# Design review: an antibody Fv against a sigma-70 family protein

Target, an RNA polymerase sigma factor 70 region 4 type 2 domain-containing protein from Verrucomicrobiae: MAAAEWLSNLVDTTGHPPLLERLFTESAGDLTRYFARRHGGDEGVQDLVQQTFLEMARGLRDGKTPKCARGYLFGIARHLSQAAWSRGAREKTVPFEAAADVPAPDDDDRVEAARQTIAALQPIQREILDLRFAQGLSYAEIAEALSIPIGTVRSRLHHAVAEVRHRLKHEIDP

Starting Fv: VH: QVQLQESGPGLVKPSETLSLTCTVSGFSLRYSILHWVRQAPGKGLEWLGVIVTYIGSSYNTPFTSRLTISVDTSKNQFSLKLSSVTAADTAVYYCARDILLSFDHWGQGTLVTVSS VL: EIVLTQSPDFQSVTPKEKVTITCRASQSVKKSLHWYQQKPDQSPKLLIKHTSELHSGIPSRFSGSGSGTDFTLTINSLEAEDAATYYCQQSRNGSLTFGQGTKLEIK

Backbone model:
């Protein structure tokens, strides 16, 4: 992606060129999908991706040494998404949860049932499942992204998976 | 809506300093990449410089001794100062927002004439 | 310094025709080349970003192609409102330059 070239130039002035280049290569696509799911696939998604990497670059320049760089990057993305969603709500835009329920034309009943089950979860359960299974973050990376202890990550994932299992069982066995 | 708007005096005397302000709305200046571009009458586009808020700035080589770009995030403004102007600096001056290496929004432009 | 050279400088065109504008860079800019449209007394407007990505709200009759040093903007079926000056811009390595412009007029 052409955006990595300007970021590398900025990173040369910050002293962290290899880390930011790796993060961009590995995570820019995942970040684009992350923001698109939360805010729709519009032009504002590219702005949010840019802001995420600029804030990461500033933190590294200022001496930040995150334990999990990718987890820290997604922590930044999460805060920017929350801020953008709050601004949209004050401007009476469609809420994130409503946009996440847009139906797909796929006729696979199991895929549709899983989507409906995940949409019915509480926001905190939905978020941690997304980070773990859609974004592929490790438990340590999720702990960094959410600013919670790793033991809390384990228990929240356990409960979220159990809730999905419970809802799917009842939806299949009416 | 993303908007940028240039303002400043339309007439500047030779040897003085040209000062322009770009006022923005619809996006945060906290982590933004913002450019100044100018266009002499009947001529093409000329890039002047860029500022990345809280990170740094870079200027086109012919302007490094005369150009300063600054930002005030509390006022949603960024500014251009070009010192020691001559008639060759007569142009329409644009501010523009950079998103991933392209300029997705431009101000309407302001004409600055350098004349006695 | 990377110099961008556009061809042609000027072209008089008929509506409905296919129009091709080229941009040649003095050094490789990989895919970091963008196209703008400027109508008289108006600000430039982004058309194509990163060689071939159509910007939001731009009609599908516009397309871009190329890589490295040779790039093309294509207007598949010209409309009267496409009369304008077109600029390419490169952004490799934090250096920014524009081509000299290509003016399209309607016959």
């Amino acid at each position: 992606m052409a955006a990595a070239e300007w970021l590398s130039n900025l990173v040369d002035t910050t002293g962290h060129p290899p880390l930011l280049e790796r993060l961009f290569t590995e995570s820019a696509g995942d970040l684009t999908r992350y923001f698109a799911r939360r805010h729709g696939g519009d032009e504002g998604v590219q702005d949010l991706v840019q802001q995420t990497f600029l804030e990461m670059a500033r933190g590294l320049r200022d001496g930040k040494t995150p334990k999990c760089a990718r987890g820290y990057l997604f922590g930044i993305a999460r805060h920017l998404s929350q801020a953008a969603w709050s601004r949209g709500a004050r401007e009476k835009t469609v809420p994130f949860e409503a946009a996440a329920d847009v139906p797909a034309p796929d006729d696979d009943d199991r895929v549709e049932a899983a989507r409906q089950t995940i949409a019915a979860l509480q926001p905190i359960q939905r978020e941690i499942l997304d980070l773990r299974f859609a974004q592929g973050l490790s438990y340590a990376e999720i702990a960094e992204a959410l600013s919670i202890p790793i033991g809390t990550v384990r228990s929240r994932l356990h409960h979220a998976v159990a809730e999905v299992r419970h809802r799917l069982k009842h939806e299949i066995d009416p | 809506q993303v908007q940028l708007q240039e303002s400043g005096p339309g007439l500047v005397k030779p040897s003085e300093t040209l000062s322009l302000t770009c006022t923005v709305s619809g996006f945060s200046l906290r982590y933004s990449i913002l450019h100044w571009v100018r266009q002499a009458p009947g001529k093409g586009l000329e890039w002047l410089g860029v500022i990345v808020t809280y990170i740094g700035s870079s200027y086109n080589t012919p302007f490094t001794s005369r150009l300063t770009i600054s930002v005030d995030t509390s006022k949603n403004q960024f500014s251009l100062k070009l010192s020691s102007v001559t008639a060759a600096d007569t142009a329409v001056y644009y501010c523009a927002r950079d998103i991933l290496l392209s300029f997705d929004h431009w101000g309407q432009g302001t004409l600055v004439t350098v004349s006695s | 310094e990377i110099v961008l050279t556009q061809s042609p400088d000027f072209q008089s065109v008929t509506p409905k025709e296919k129009v091709t504008i080229t941009c040649r860079a003095s050094q490789s800019v990989k895919k970091s080349l963008h196209w703008y449209q400027q109508k008289p007394d108006q600000s430039p407007k982004l058309l194509i970003k990163h060689t071939s990505e159509l910007h939001s709200g731009i009609p599908s009759r516009f397309s871009g192609s190329g890589s490295g040093t040779d790039f093309t903007l294509t207007i598949n079926s010209l409309e009267a409102e496409d009369a304008a000056t077109y600029y390419c811009q490169q952004s490799r390595n934090g250096s920014l330059t524009f081509g000299q412009g290509t003016k399209l007029e309607i016959k």

The site comprised the target's N-terminal segment, including W6, and a largely polar helical stretch from E43 to R61. Binder residues carry H: or L: for the heavy or light chain, target residues have no prefix, and numbering is sequential along each chain. Every structure, gain, loss and unchanged result here was computed rather than measured.

In the starting design, which served as the first lead, CDR-H1 lay against W6, Q50, L54 and E55. CDR-H3 bridged the N-terminus and Q46, D47 and Q50, while the light chain added mostly polar contacts.

## Trial 1: H:I33N

H:I33N was predicted to destabilize the complex severely. In CDR-H1, H:I33 had rested against W6, Q50 and L54, whereas the asparagine variant could not be placed reliably on the target. A polar amide probably suited the nonpolar surfaces of W6 and L54 poorly. The change was dropped.

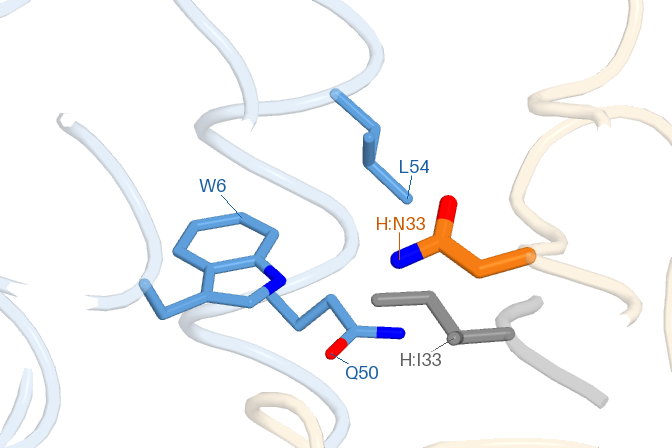
H:I33N beside W6, Q50 and L54, with the old side chain gray, the new one orange and target residues blue. The close-ups each come from a single predicted structure, whose polar contacts are dashed; a bond that most other predictions lack is treated as absent in the text.

## Trial 2: L:K49S

L:K49S was predicted to be neutral. This framework lysine had formed a hydrogen bond to Q46, and the shorter serine made no persistent contact. The bond apparently contributed little, as is common when water can replace a polar partner. The current lead was unchanged.

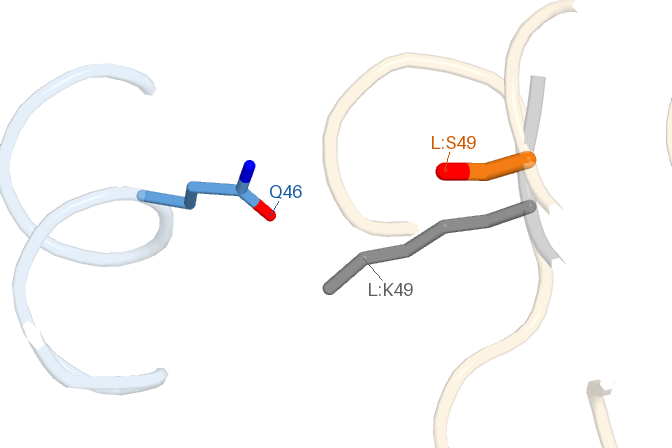
L:K49S shown with target Q46.

## Trial 3: H:I99K

H:I99K was predicted to be highly damaging and was discarded. The CDR-H3 isoleucine had lain against Q46 and D47, and with lysine no dependable binding arrangement emerged. Although D47 might seem to invite a positive charge, the long side chain may not have fitted there.

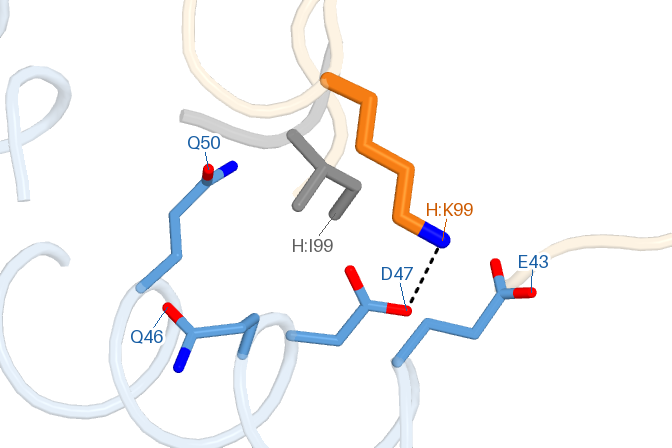
H:I99K with target E43, Q46, D47 and Q50.

## Trial 4: H:I33V

H:I33V was predicted to be tolerated, with no net gain. Valine lost the W6 contact and only grazed Q50 and L54, while H:L100 gained packing against Q50. Compared with asparagine, this suggested that nonpolar character mattered more here than exact size. The current lead kept isoleucine.

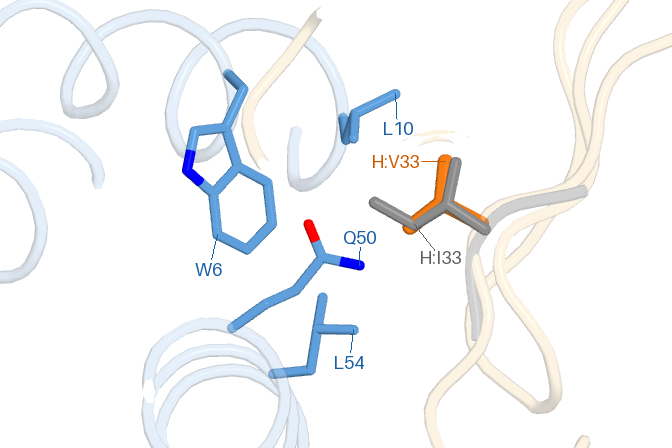
H:I33V with target W6, L10, Q50 and L54.

## Trial 5: H:I99N/L:N93R

With H:I99N/L:N93R, the modelled interaction stayed about as strong. H:N99 traded packing against Q46 and D47 for a hydrogen bond to D47. In CDR-L3, L:N93 had brushed N9, whereas arginine formed a salt bridge with E5. The Fv shifted, bringing H:V52 against W6 and H:L100 against Q50.

The new contacts may simply have offset the lost packing. Neither change was kept, but H:99 could evidently accept a compact polar residue in this pairing.

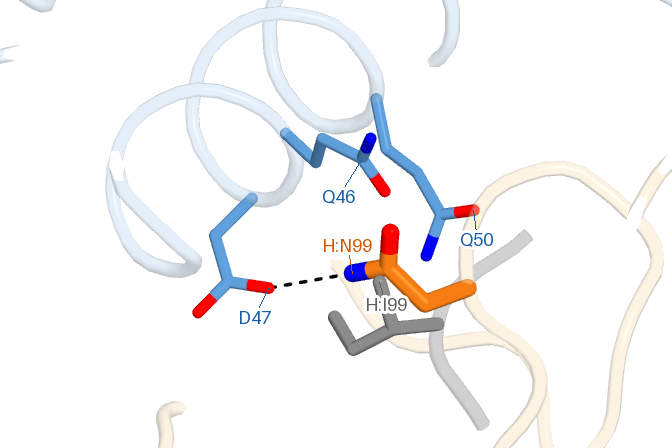
H:I99N with target Q46, D47 and Q50.

## Trial 6: L:H55N/L:N93S

The predicted effect of L:H55N/L:N93S was neutral. CDR-L2 lost the hydrogen bond from L:H55 to E43, L:93 lost its faint contact with N9, and neither new residue engaged the target consistently. H:L100 again settled against Q50. These light-chain contacts appeared dispensable, and the starting design remained the current lead.

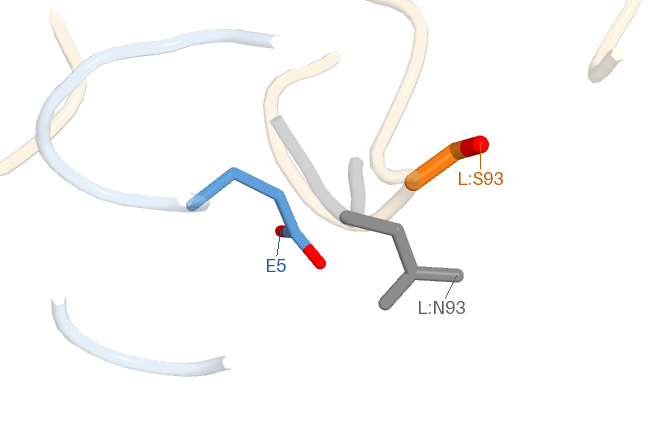
L:N93S shown with target E5.

## Trial 7: H:L100S

H:L100S was predicted to impair binding greatly. The CDR-H3 leucine had pressed against Q46 while its backbone hydrogen-bonded to Q50, but the serine variant had no well-defined placement. Serine retains the same backbone groups, so leucine's nonpolar bulk was probably needed to seat the loop. Leucine stayed.

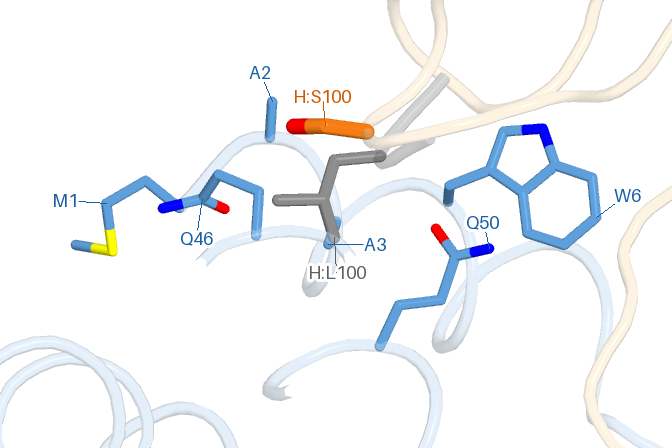
H:L100S with target residues including A2, W6, Q46 and Q50.

## Trial 8: H:Y31F/L:N93S

H:Y31F/L:N93S was predicted to improve binding and became the current lead. In CDR-H1, tyrosine had contacted E55, whereas phenylalanine lay across Q51, L54 and E55. L:93 exchanged a marginal contact with N9 for one with W6, and H:L100 gained packing against Q50.

Removing the hydroxyl may have let the ring sit more fully on the helix. L:N93S had already appeared in a neutral pair, but neither change was tested alone, so the credit remained shared.

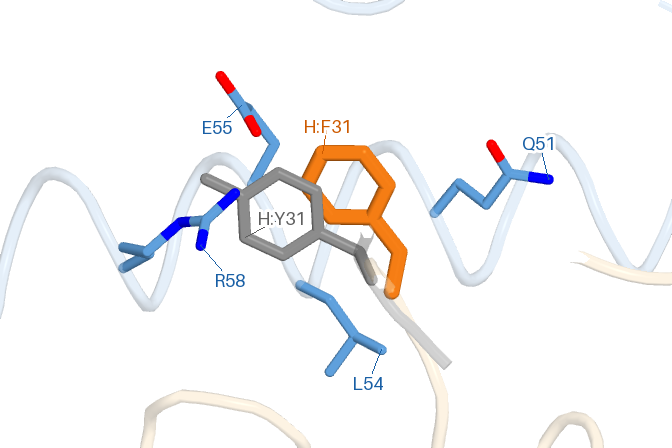
H:Y31F with target Q51, L54, E55 and R58.

## Trial 9: H:S58I/L:S56N

With H:S58I/L:S56N, the modelled interaction got weaker than in the current lead. In CDR-H2, H:S58 had made no lasting contact, while isoleucine reached W6 and L10. In CDR-L2, L:56 skimmed E43 both before and after, and H:F31 additionally met R58. These contacts did not explain the decline. Both changes were dropped.

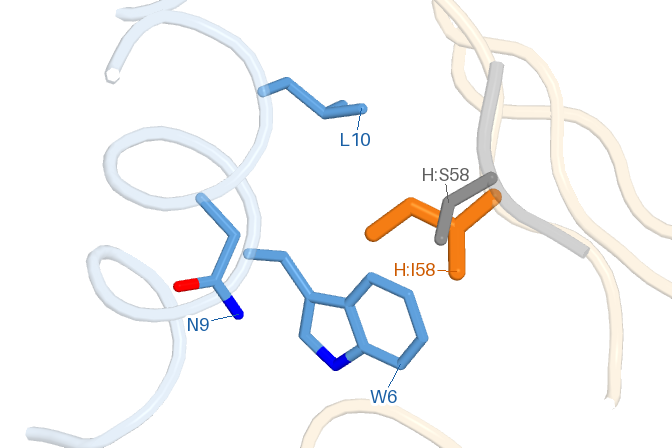
H:S58I with target W6, N9 and L10.

## Trial 10: H:F31P/H:I99P

H:F31P/H:I99P was predicted to be deleterious and was not retained. The Fv adopted a different pose: H:31 left Q51, L54 and E55 for F24, T25 and A28, and H:99 left Q46 and D47 for E21. Proline restricts the backbone and removes its amide hydrogen, so either change may have reshaped a loop that matched the original site.

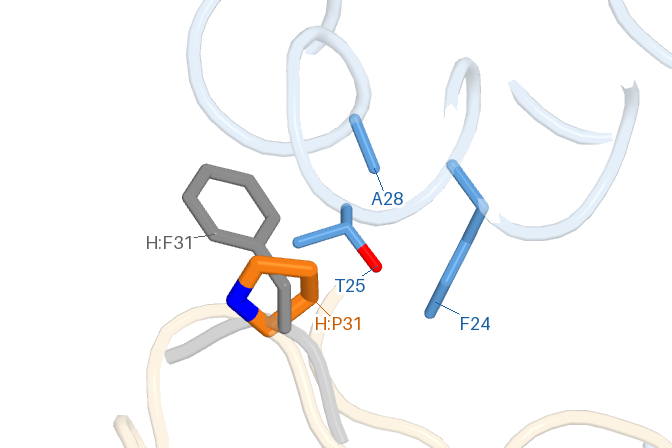
H:F31P with target F24, T25 and A28, the old binder laid onto the new pose.

## Trial 11: H:I33V/L:S32F

H:I33V/L:S32F was predicted to destabilize the complex. Valine kept W6 and L54 but lost Q50. In CDR-L1, L:S32 had only brushed A2 in the current lead, whereas phenylalanine lay against F24. Since H:I33V alone had been tolerated, the bulky ring was the likelier cause, although that comparison involved an earlier lead. Neither change was carried forward.

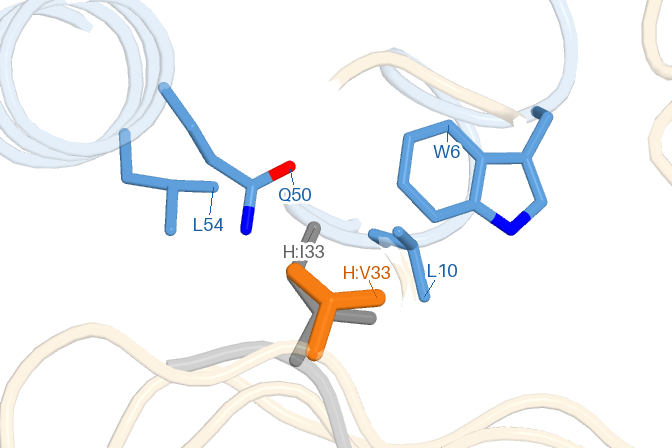
H:I33V alongside target W6, L10, Q50 and L54.

## Trial 12: H:F31E/H:L101Y

H:F31E/H:L101Y was predicted to be strongly deleterious and was discarded. H:F31 had covered Q51, L54 and E55, and H:L101 in CDR-H3 had contacted A4 and W6. The variant yielded no trustworthy pose. Glutamate would replace aromatic packing with a negative charge near E55, and tyrosine might crowd the N-terminal segment, but the two effects could not be separated.

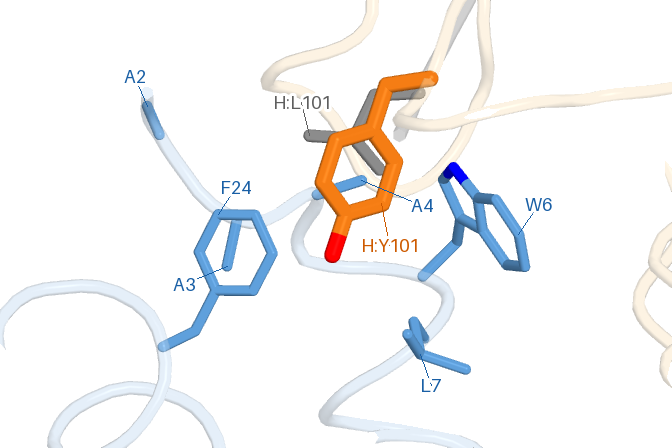
H:L101Y with target A2, A3, A4, W6, L7 and F24.

## Trial 13: H:S32Q

H:S32Q was predicted to stabilize the complex and entered the current lead. The CDR-H1 serine had made only glancing contact with L54, while the longer glutamine hydrogen-bonded to D47. Nearby, H:F31 gained packing against R58, H:Y54 a backbone hydrogen bond to R58, and H:I55 contact with L54. H:R30 no longer sat close to the like-charged R58. An amide able to reach the carboxylate thus seemed to settle both CDR-H1 and CDR-H2 on the helix.

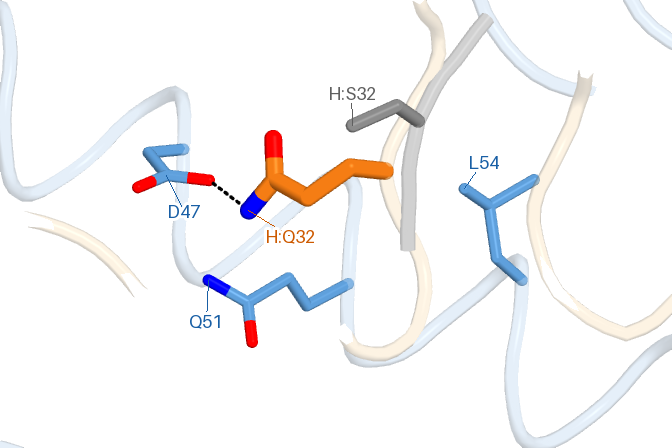
H:S32Q with target D47, Q51 and L54.

## Trial 14: H:S58K/H:L101E

H:S58K/H:L101E was predicted to be advantageous, and both changes were kept. H:K58 lightly touched N9 and L10, where serine had made no stable contact. H:E101 preserved leucine's packing against A2 and W6 and added a hydrogen bond to the A3 backbone. L:H50 also gained contact with M1, and L:G94 formed a backbone-to-backbone hydrogen bond with N9.

Glutamate's methylenes can pack while its carboxylate accepts a bond from a backbone amide, which plausibly suited this loop. Neither change was isolated, however.

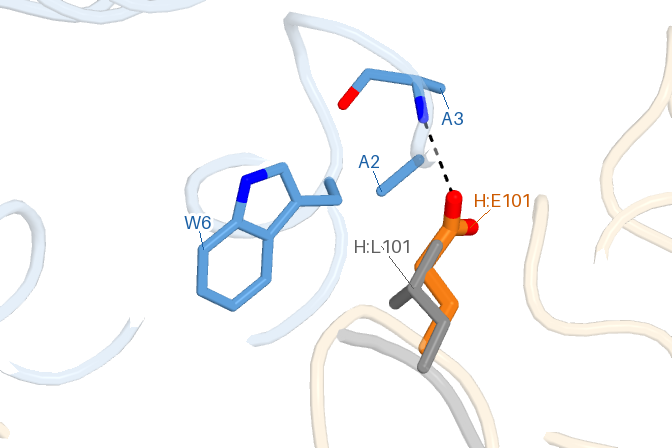
H:L101E with target A2, A3 and W6.

## The resulting design

The best design combined H:Y31F/H:S32Q/H:S58K/H:L101E/L:N93S, and its modelled interaction was far stronger than at the start, with a confidently predicted interface.

Final Fv: VH: QVQLQESGPGLVKPSETLSLTCTVSGFSLRFQILHWVRQAPGKGLEWLGVIVTYIGSKYNTPFTSRLTISVDTSKNQFSLKLSSVTAADTAVYYCARDILESFDHWGQGTLVTVSS VL: EIVLTQSPDFQSVTPKEKVTITCRASQSVKKSLHWYQQKPDQSPKLLIKHTSELHSGIPSRFSGSGSGTDFTLTINSLEAEDAATYYCQQSRSGSLTFGQGTKLEIK

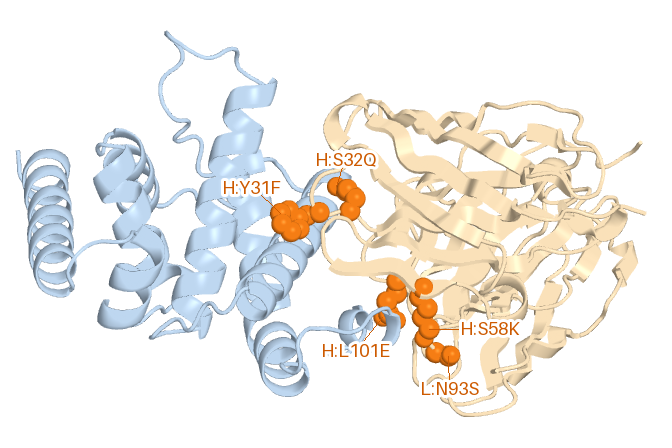
The whole final complex, with the target pale blue, the binder pale orange and side chains that differ from the start as orange spheres.

## What this target wants

The predictions favored a heavy-chain core of nonpolar side chains: phenylalanine at H:31 across Q51 to R58, isoleucine at H:33 against W6, L10, Q50 and L54 (valine was tolerated alone), and leucine at H:100 among A2, W6, F24, Q46 and Q50. Around it, they favored well-placed polar groups: H:Q32 and H:R97 at D47, CDR-H3 backbone bonds to Q50, and H:E101, introduced together with H:K58, at the A3 backbone. H:99 suited a compact, uncharged residue, while the hydrogen bonds from L:K49 and L:H55 appeared optional.

The predictions disfavored asparagine at H:33, serine at H:100 and lysine at H:99. With blame less certain, they also disfavored the pairs carrying prolines at H:31 and H:99, glutamate at H:31 with tyrosine at H:101, or added hydrophobic bulk at H:58 or L:32, even where that bulk made new contacts.